Minibinder design against the toxin RelG

The target was the toxin RelG from Aminivibrio, or possibly one domain of it.

Target sequence: MSPTYSVSIKKDAVKAIAAFDRTYQRRIAEVLRTLASDPRPRGCAPLKGIPDTWRVRVGDIRIVYEINDSVLLVHVVRIAHRRDVCRKL

Starting minibinder sequence: SEEEREELLEALNELREKYGDEIADHASDMAGYLVDNLGVSVKAVTAIVRKNIADSPEAVLEGLKEAAEAARQ

Predicted complex (target, then binder):
């Protein structure tokens, strides 16, 4: 029986979700719910050499998140469209 | 600035043209993480991509990794 992770979302990532249409918002929410039971789903990949940090795709949307297995936490740090390399601009 | 963002996009597009979509998407995800989450300057990320692009796709990703390590310390 696999443990359930708590999923937290960084404030800026929450704002990014709000900017997508409802279809993407629902798809993102479903993926985030899945991360609670399976933090390393099929199709995820680590960010090369960056500890505990992973990425997963939802269509053209990228979700970057950190996993802490010791405390069963997934912390979503970035949600962005493939073509929006830097949100801060 | 907008000009700095355009330079980064050009560098990532060069990476895509030279080594393909998978490497460029990975580098883009790392670049976004570096700038948005670790506060690394856009100019620094662009420089890393351009400095290493001729050597190998792995060199680019390694440079981005090293910048992330430096920013976390």

All structures and binding outcomes described here were computed predictions, and none was checked by experiment.

The first mutant, bearing L12M, E22Q and E69Q, was predicted to stick to the target about as well as its parent, the best design so far (here the starting sequence). In the binder's helix 1, M12 rested against target V85 as L12 had, so either greasy side chain seemed to serve. Position 22 in helix 2 had no lasting contact in either form, and position 69 in helix 4 only grazed target G49. The mutations were not kept.

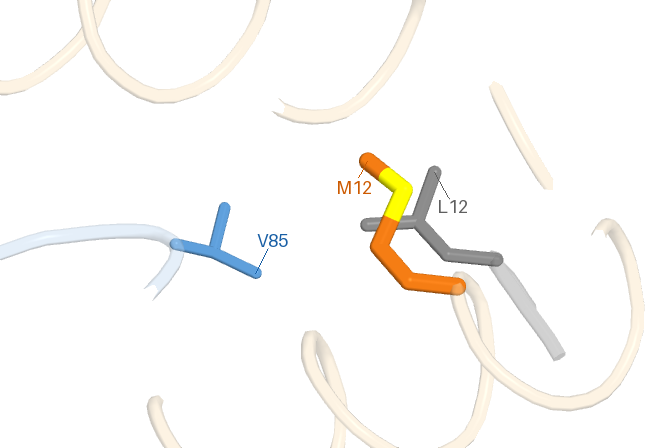
L12M beside target V85, with the old side chain in gray, the new one in orange and target residues in blue. Dashes in these pictures mark polar contacts in a single prediction; the discussion ignores those that don't recur across predictions.

With R5Y and A54P, predicted binding improved. In helix 1, R5 had lain against target L89, whereas Y5 hydrogen-bonded to the backbone of target R83 and V85 and leaned on C86 and K88. Tyrosine offers a flat surface and a hydroxyl without adding positive charge to this basic loop, which may explain the gain, although binder D36 lost its hydrogen bonds to target K88. Position 54 in helix 3 stayed off the interface, but an indirect effect of the proline could not be excluded. This mutant became the parent.

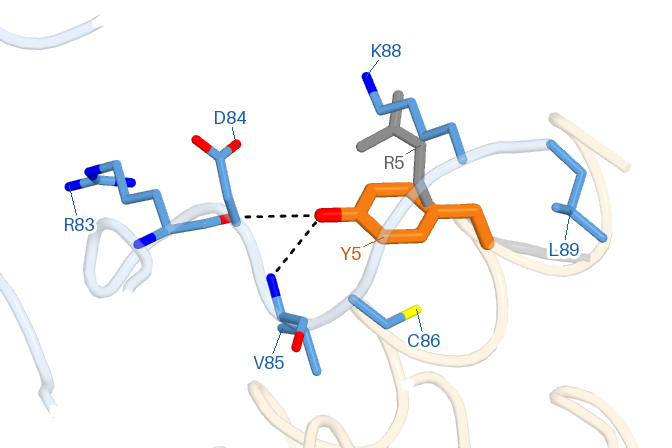
R5Y with target R83, D84, V85, C86, K88 and L89.

Upon E69Q alone, the modelled complex formed about as readily as the parent's. Glutamine, like glutamate, only brushed target G49, so removing the charge at this edge of the interface seemed to matter little. The parent was unchanged.

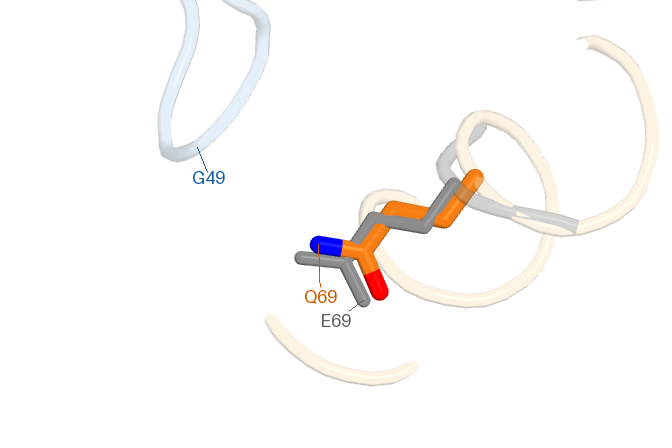
E69Q near target G49.

The predicted effect of Y33I and D36E on affinity was strongly detrimental. In helix 2, Y33 had nestled against target L47, I50, T53 and V77 and hydrogen-bonded to E66. The shorter I33 touched target I50, V64 and R78 and had no hydroxyl to offer. E36 preserved the aspartate's salt bridge to target R78 and its hydrogen bond to the R87 backbone, while binder N37 lost its bond to the backbone of target V77. Losing the tyrosine looked the likelier cause, though the mutations were not separated. Both were dropped.

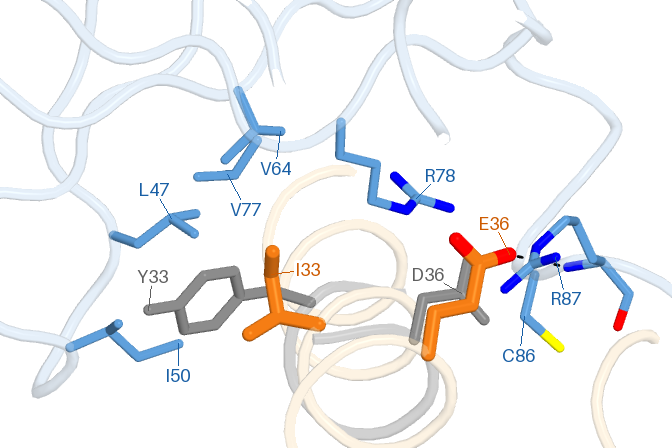
Y33I and D36E with target L47, I50, V64, V77, R78, C86 and R87.

The binder bearing Y5F, L8M and N37H was predicted to engage the target far less tightly than the parent did. F5 still lay against target C86 and K88 but, lacking a hydroxyl, could not bond to the loop's backbone. M8 made fuller contact with target V85 than L8 had. In helix 2, H37 traded the asparagine's hydrogen bond to the backbone of target V77 for one to K10. The added contacts apparently did not make up for the lost backbone bonds, and the parent stayed.

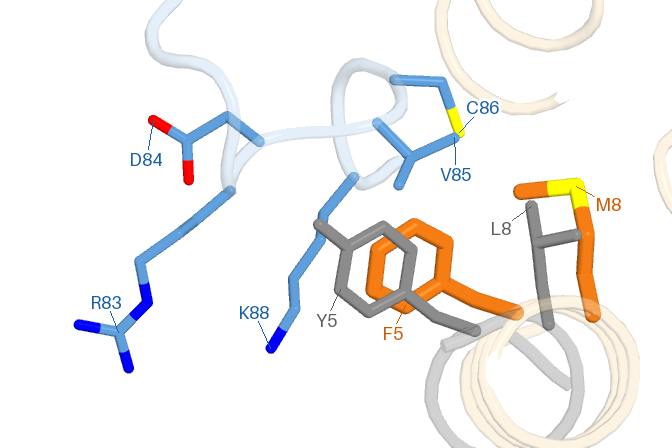
Y5F and L8M with target R83, D84, V85, C86 and K88.

The mutant with Y5R, S28D and R72M was expected to stick far worse than the parent. R5 found no stable partner, and binder L9, L12 and V35 came away from target V85 and C86. In helix 2, D28 formed salt bridges to target R62 and R78, where serine had only skimmed R82 and V85. In helix 4, M72 settled on target P51, one of the arginine's faint contacts. The new salt bridges seemed a poor exchange for the hold on the V85 loop, and the mutant was discarded.

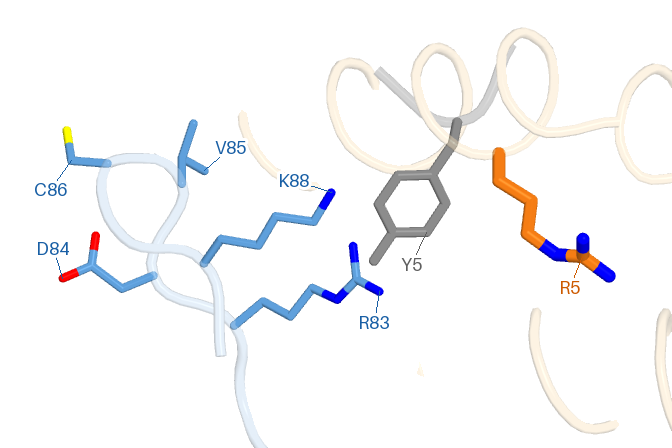
Y5R with target R83, D84, V85, C86 and K88.

With H26Y, D36Q and N37F, predicted binding worsened sharply. The mutant could not be placed reliably on the target, so its contacts were unknown. In the parent, these helix 2 residues had hydrogen-bonded to the target backbone, H26 at K48, D36 at R87 and N37 at V77, and D36 had also paired with R78. Disturbing these polar anchors together was plausibly too much. None of the mutations was kept.

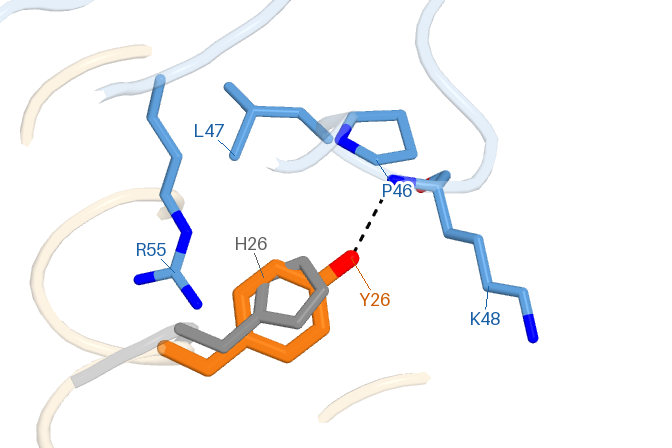
H26Y with target P46, L47, K48 and R55.

Upon D36T and L61D, the modelled complex formed much less readily. Short and uncharged, T36 hardly reached target R78 and C86, losing both the salt bridge and the bond to the R87 backbone. In helix 4, D61 replaced the leucine's nonpolar contact with target K48 by a salt bridge, while binder H26 and A68 slipped off target R55 and I50. An exposed ion pair may be worth little against such losses. The parent was retained.

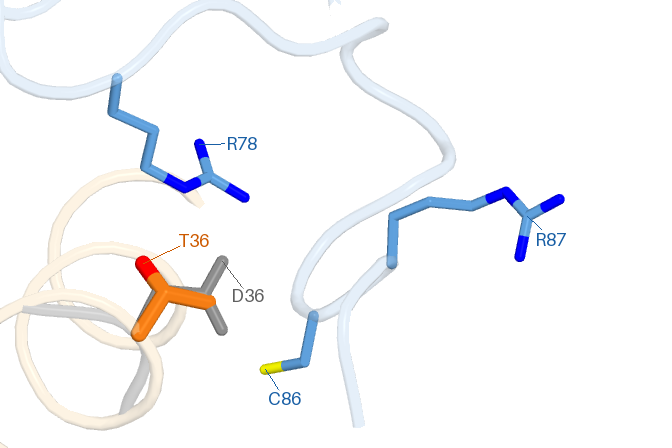
D36T with target R78, C86 and R87.

The computed effect of E69L on affinity was beneficial. Where glutamate had grazed target G49, leucine rested on P51. Nearby, binder R72 gained contact with target I50 and hydrogen bonds to T53 and the P51 backbone. Since glutamine here had made no difference, the gain probably came from nonpolar contact with the proline ring and the better seating of R72, rather than from removing the charge. This mutant became the parent.

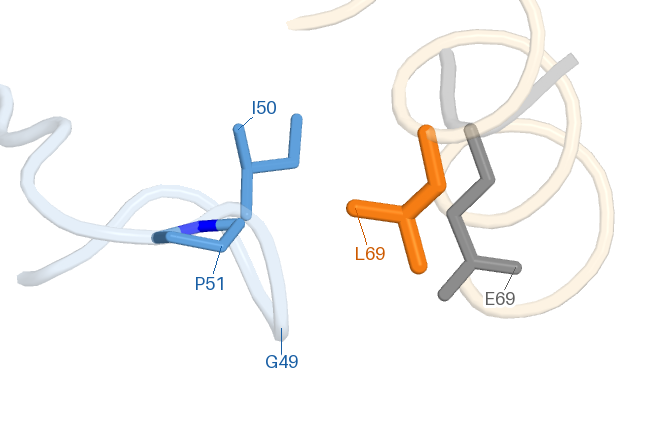
E69L with target G49, I50 and P51.

The binder bearing Y5R, S28I and K65L was predicted to engage the target far less tightly than the parent did. No dependable bound arrangement emerged. In the parent, Y5 had gripped the target's V85 loop, S28 had skimmed it, and K65 in helix 4 had lain along target K48 and G49. The result fitted the earlier losses seen when Y5 was replaced, but could not be assigned to one mutation. The mutant was set aside.

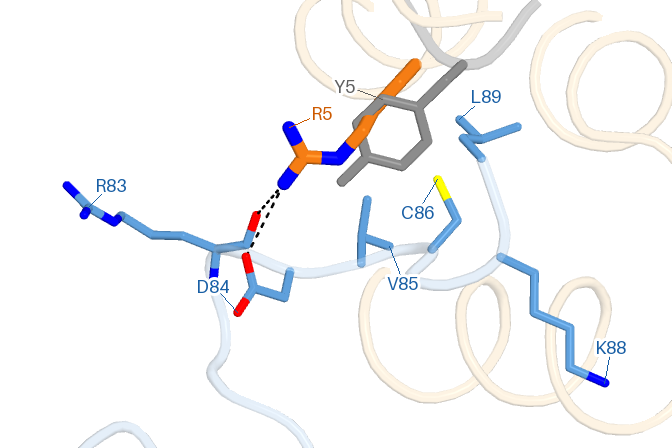
Y5R alongside target R83, D84, V85, C86, K88 and L89.

The mutant with R16K, Y33F and E62R was expected to stick far worse than the parent. F33 kept the tyrosine's contacts with target L47, I50, T53 and V77 but lost the hydrogen bond to E66, suggesting that the hydroxyl mattered. In helix 1, K16 no longer sat close to the similarly charged target R82, yet binder D25 lost its salt bridge to that arginine. In helix 4, R62 of the binder gave up the glutamate's faint contact with target K48 and added positive charge against a basic target. The parent stayed.

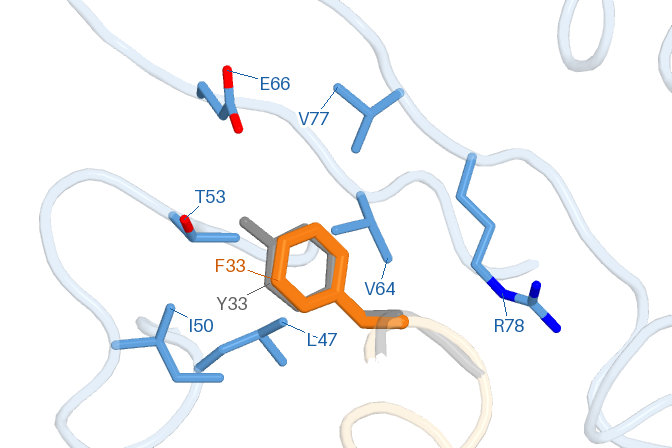
Y33F with target L47, I50, T53, V64, E66, V77 and R78.

With H26E alone, predicted binding worsened. H26 had lain against target K48 and R55, hydrogen-bonding to the backbone of the first and to the second, whereas E26 only brushed K48. Binder D29 gained a salt bridge to target R57 but lost some contact with R62. A complementary charge apparently could not replace the histidine's fit, and the mutation was not kept.

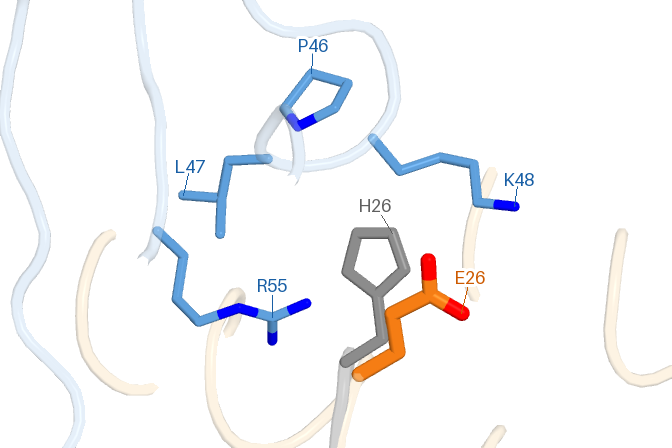
H26E with target P46, L47, K48 and R55.

Upon H26E, M30T and L61W together, the modelled complex formed more readily than the parent's. In helix 2, M30 had touched target L47 and I50. T30 kept the I50 contact and hydrogen-bonded to the K48 backbone, taking over a role of H26. E26 and the broad ring of W61 both lay against target K48, and binder L34 reached target I50. Because H26E alone had been unfavorable, the gain presumably came from M30T, L61W or the combination. All three were carried into the new parent.

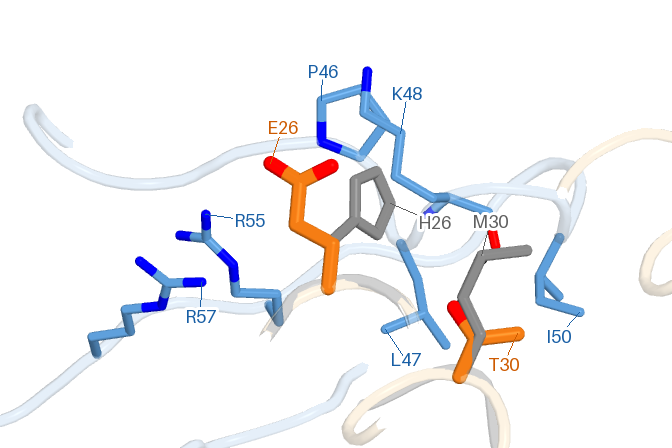
H26E and M30T with target P46, L47, K48, I50, R55 and R57.

The predicted effect of Y33W and A68V on affinity was detrimental. W33 still covered target L47 and I50 and touched T53, but lost V77 and the hydrogen bond to E66. In helix 4, V68 met target I50 more fully than alanine had, while binder L34, K65 and R72 lost contacts with that loop and target T53. The extra bulk may have crowded the site. Neither mutation was kept.

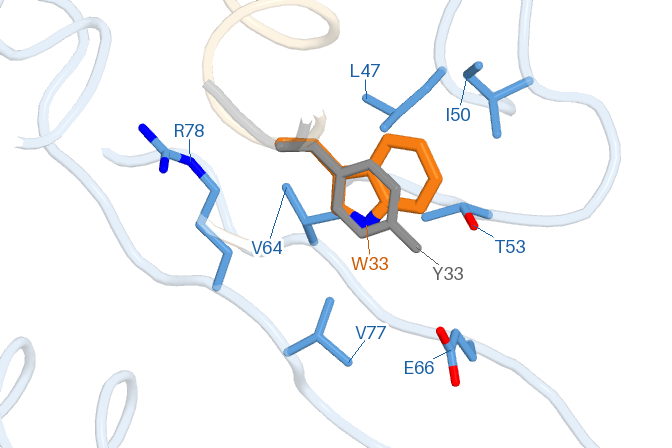
Y33W with target L47, I50, T53, V64, E66, V77 and R78.

The binder bearing D36I was predicted to engage the target less tightly than the parent did. I36 touched target C86 and K88 but could make neither the salt bridge to R78 nor the hydrogen bond to the R87 backbone. Binder G32 also lost its backbone bond to target R78. As a lone mutation, this was the clearest sign that the aspartate's polar contacts mattered. D36 was retained.

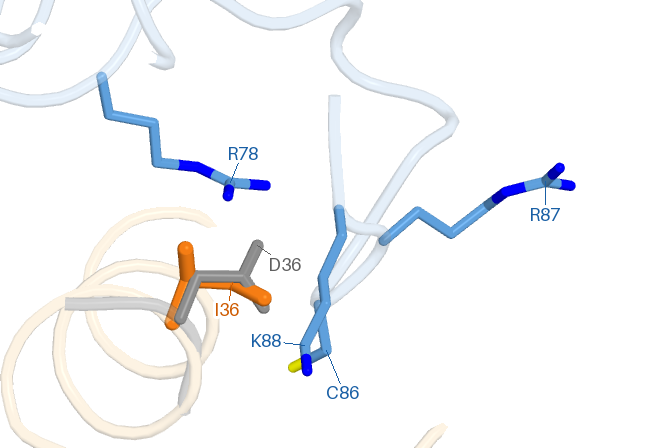
D36I with target R78, C86, R87 and K88.

The mutant with T30W and K65Q was expected to stick far worse than the parent. W30 spread over target L47, K48 and I50 but gave up the threonine's bond to the K48 backbone, and binder E26 and L34 lost their contacts with that loop. Q65 kept target G49 but not P51. The large ring may have displaced its neighbors, though K65Q could have contributed. The parent was unchanged.

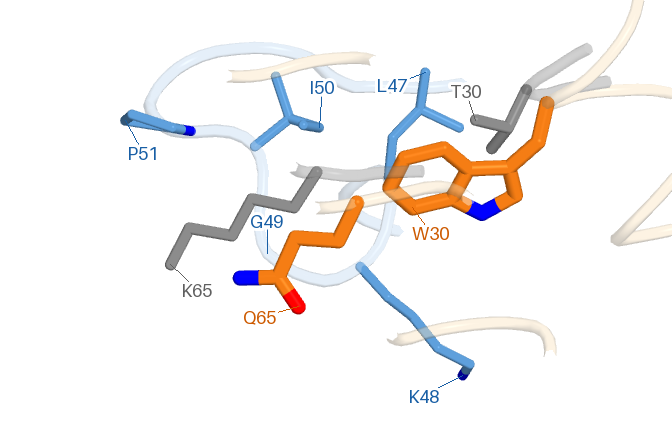
T30W and K65Q with target L47, K48, G49, I50 and P51.

With E2Q and E26P, predicted binding worsened greatly. In helix 1, Q2 lost the glutamate's salt bridge to target K88. P26 scarcely met target K48, and the salt bridges from binder E22 to target R55 and R57 disappeared, while binder D29 switched from R57 to R55. Proline lacks the amide hydrogen a helix relies on and may have distorted helix 2. Both mutations were dropped.

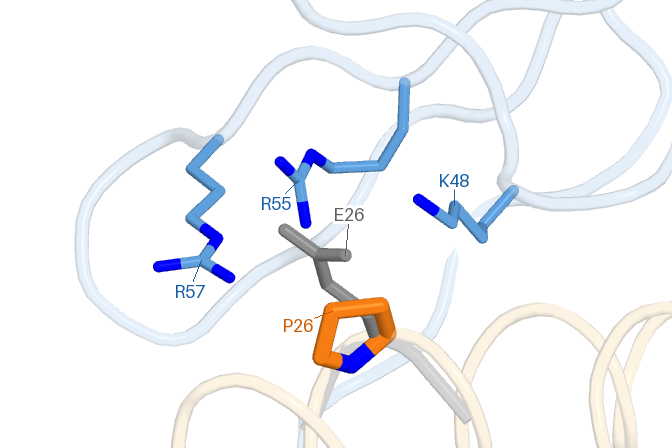
E26P with target K48, R55 and R57.

The best design overall carried R5Y, H26E, M30T, A54P, L61W and E69L. It was predicted to bind far better than the starting design, with a confidently modelled interface.

Final sequence: SEEEYEELLEALNELREKYGDEIADEASDTAGYLVDNLGVSVKAVTAIVRKNIPDSPEAVWEGLKEAALAARQ

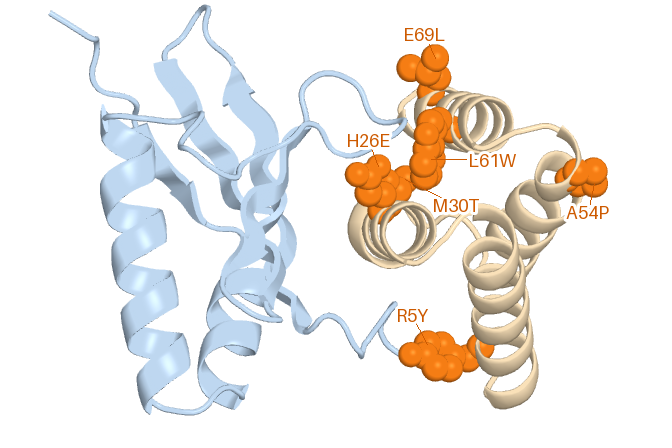
The final complex, with the target in pale blue, the binder in pale orange and side chains that differ from the start as orange spheres.

The predictions favored a binder that met this basic target with acids, held its loops by their backbone and covered its small nonpolar patches. Binder E2, E22, D25, D29 and D36 paired with target K88, R55, R57, R62, R82 and R78, with the aspartate at 36 the best supported. Tyrosine was favored at binder position 5, against the V85 loop, and at 33, between target L47, I50, V77 and E66, apparently for both ring and hydroxyl. Binder L9, L12 and V35 covered target V85 and C86, and N37 bonded to the V77 backbone. At the target's K48 loop, the favored set was a small hydrogen-bonding T30 together with E26 and W61, plus a nonpolar residue at 69, although L69 made no steady contact in the final model.

The predictions argued against replacing either tyrosine or D36, removing the bond to the target's K48 backbone without a substitute, or putting tryptophan at 30 or proline at 26, though most of these changes were tested only alongside others. New salt bridges did not rescue mutants that had lost backbone hydrogen bonds.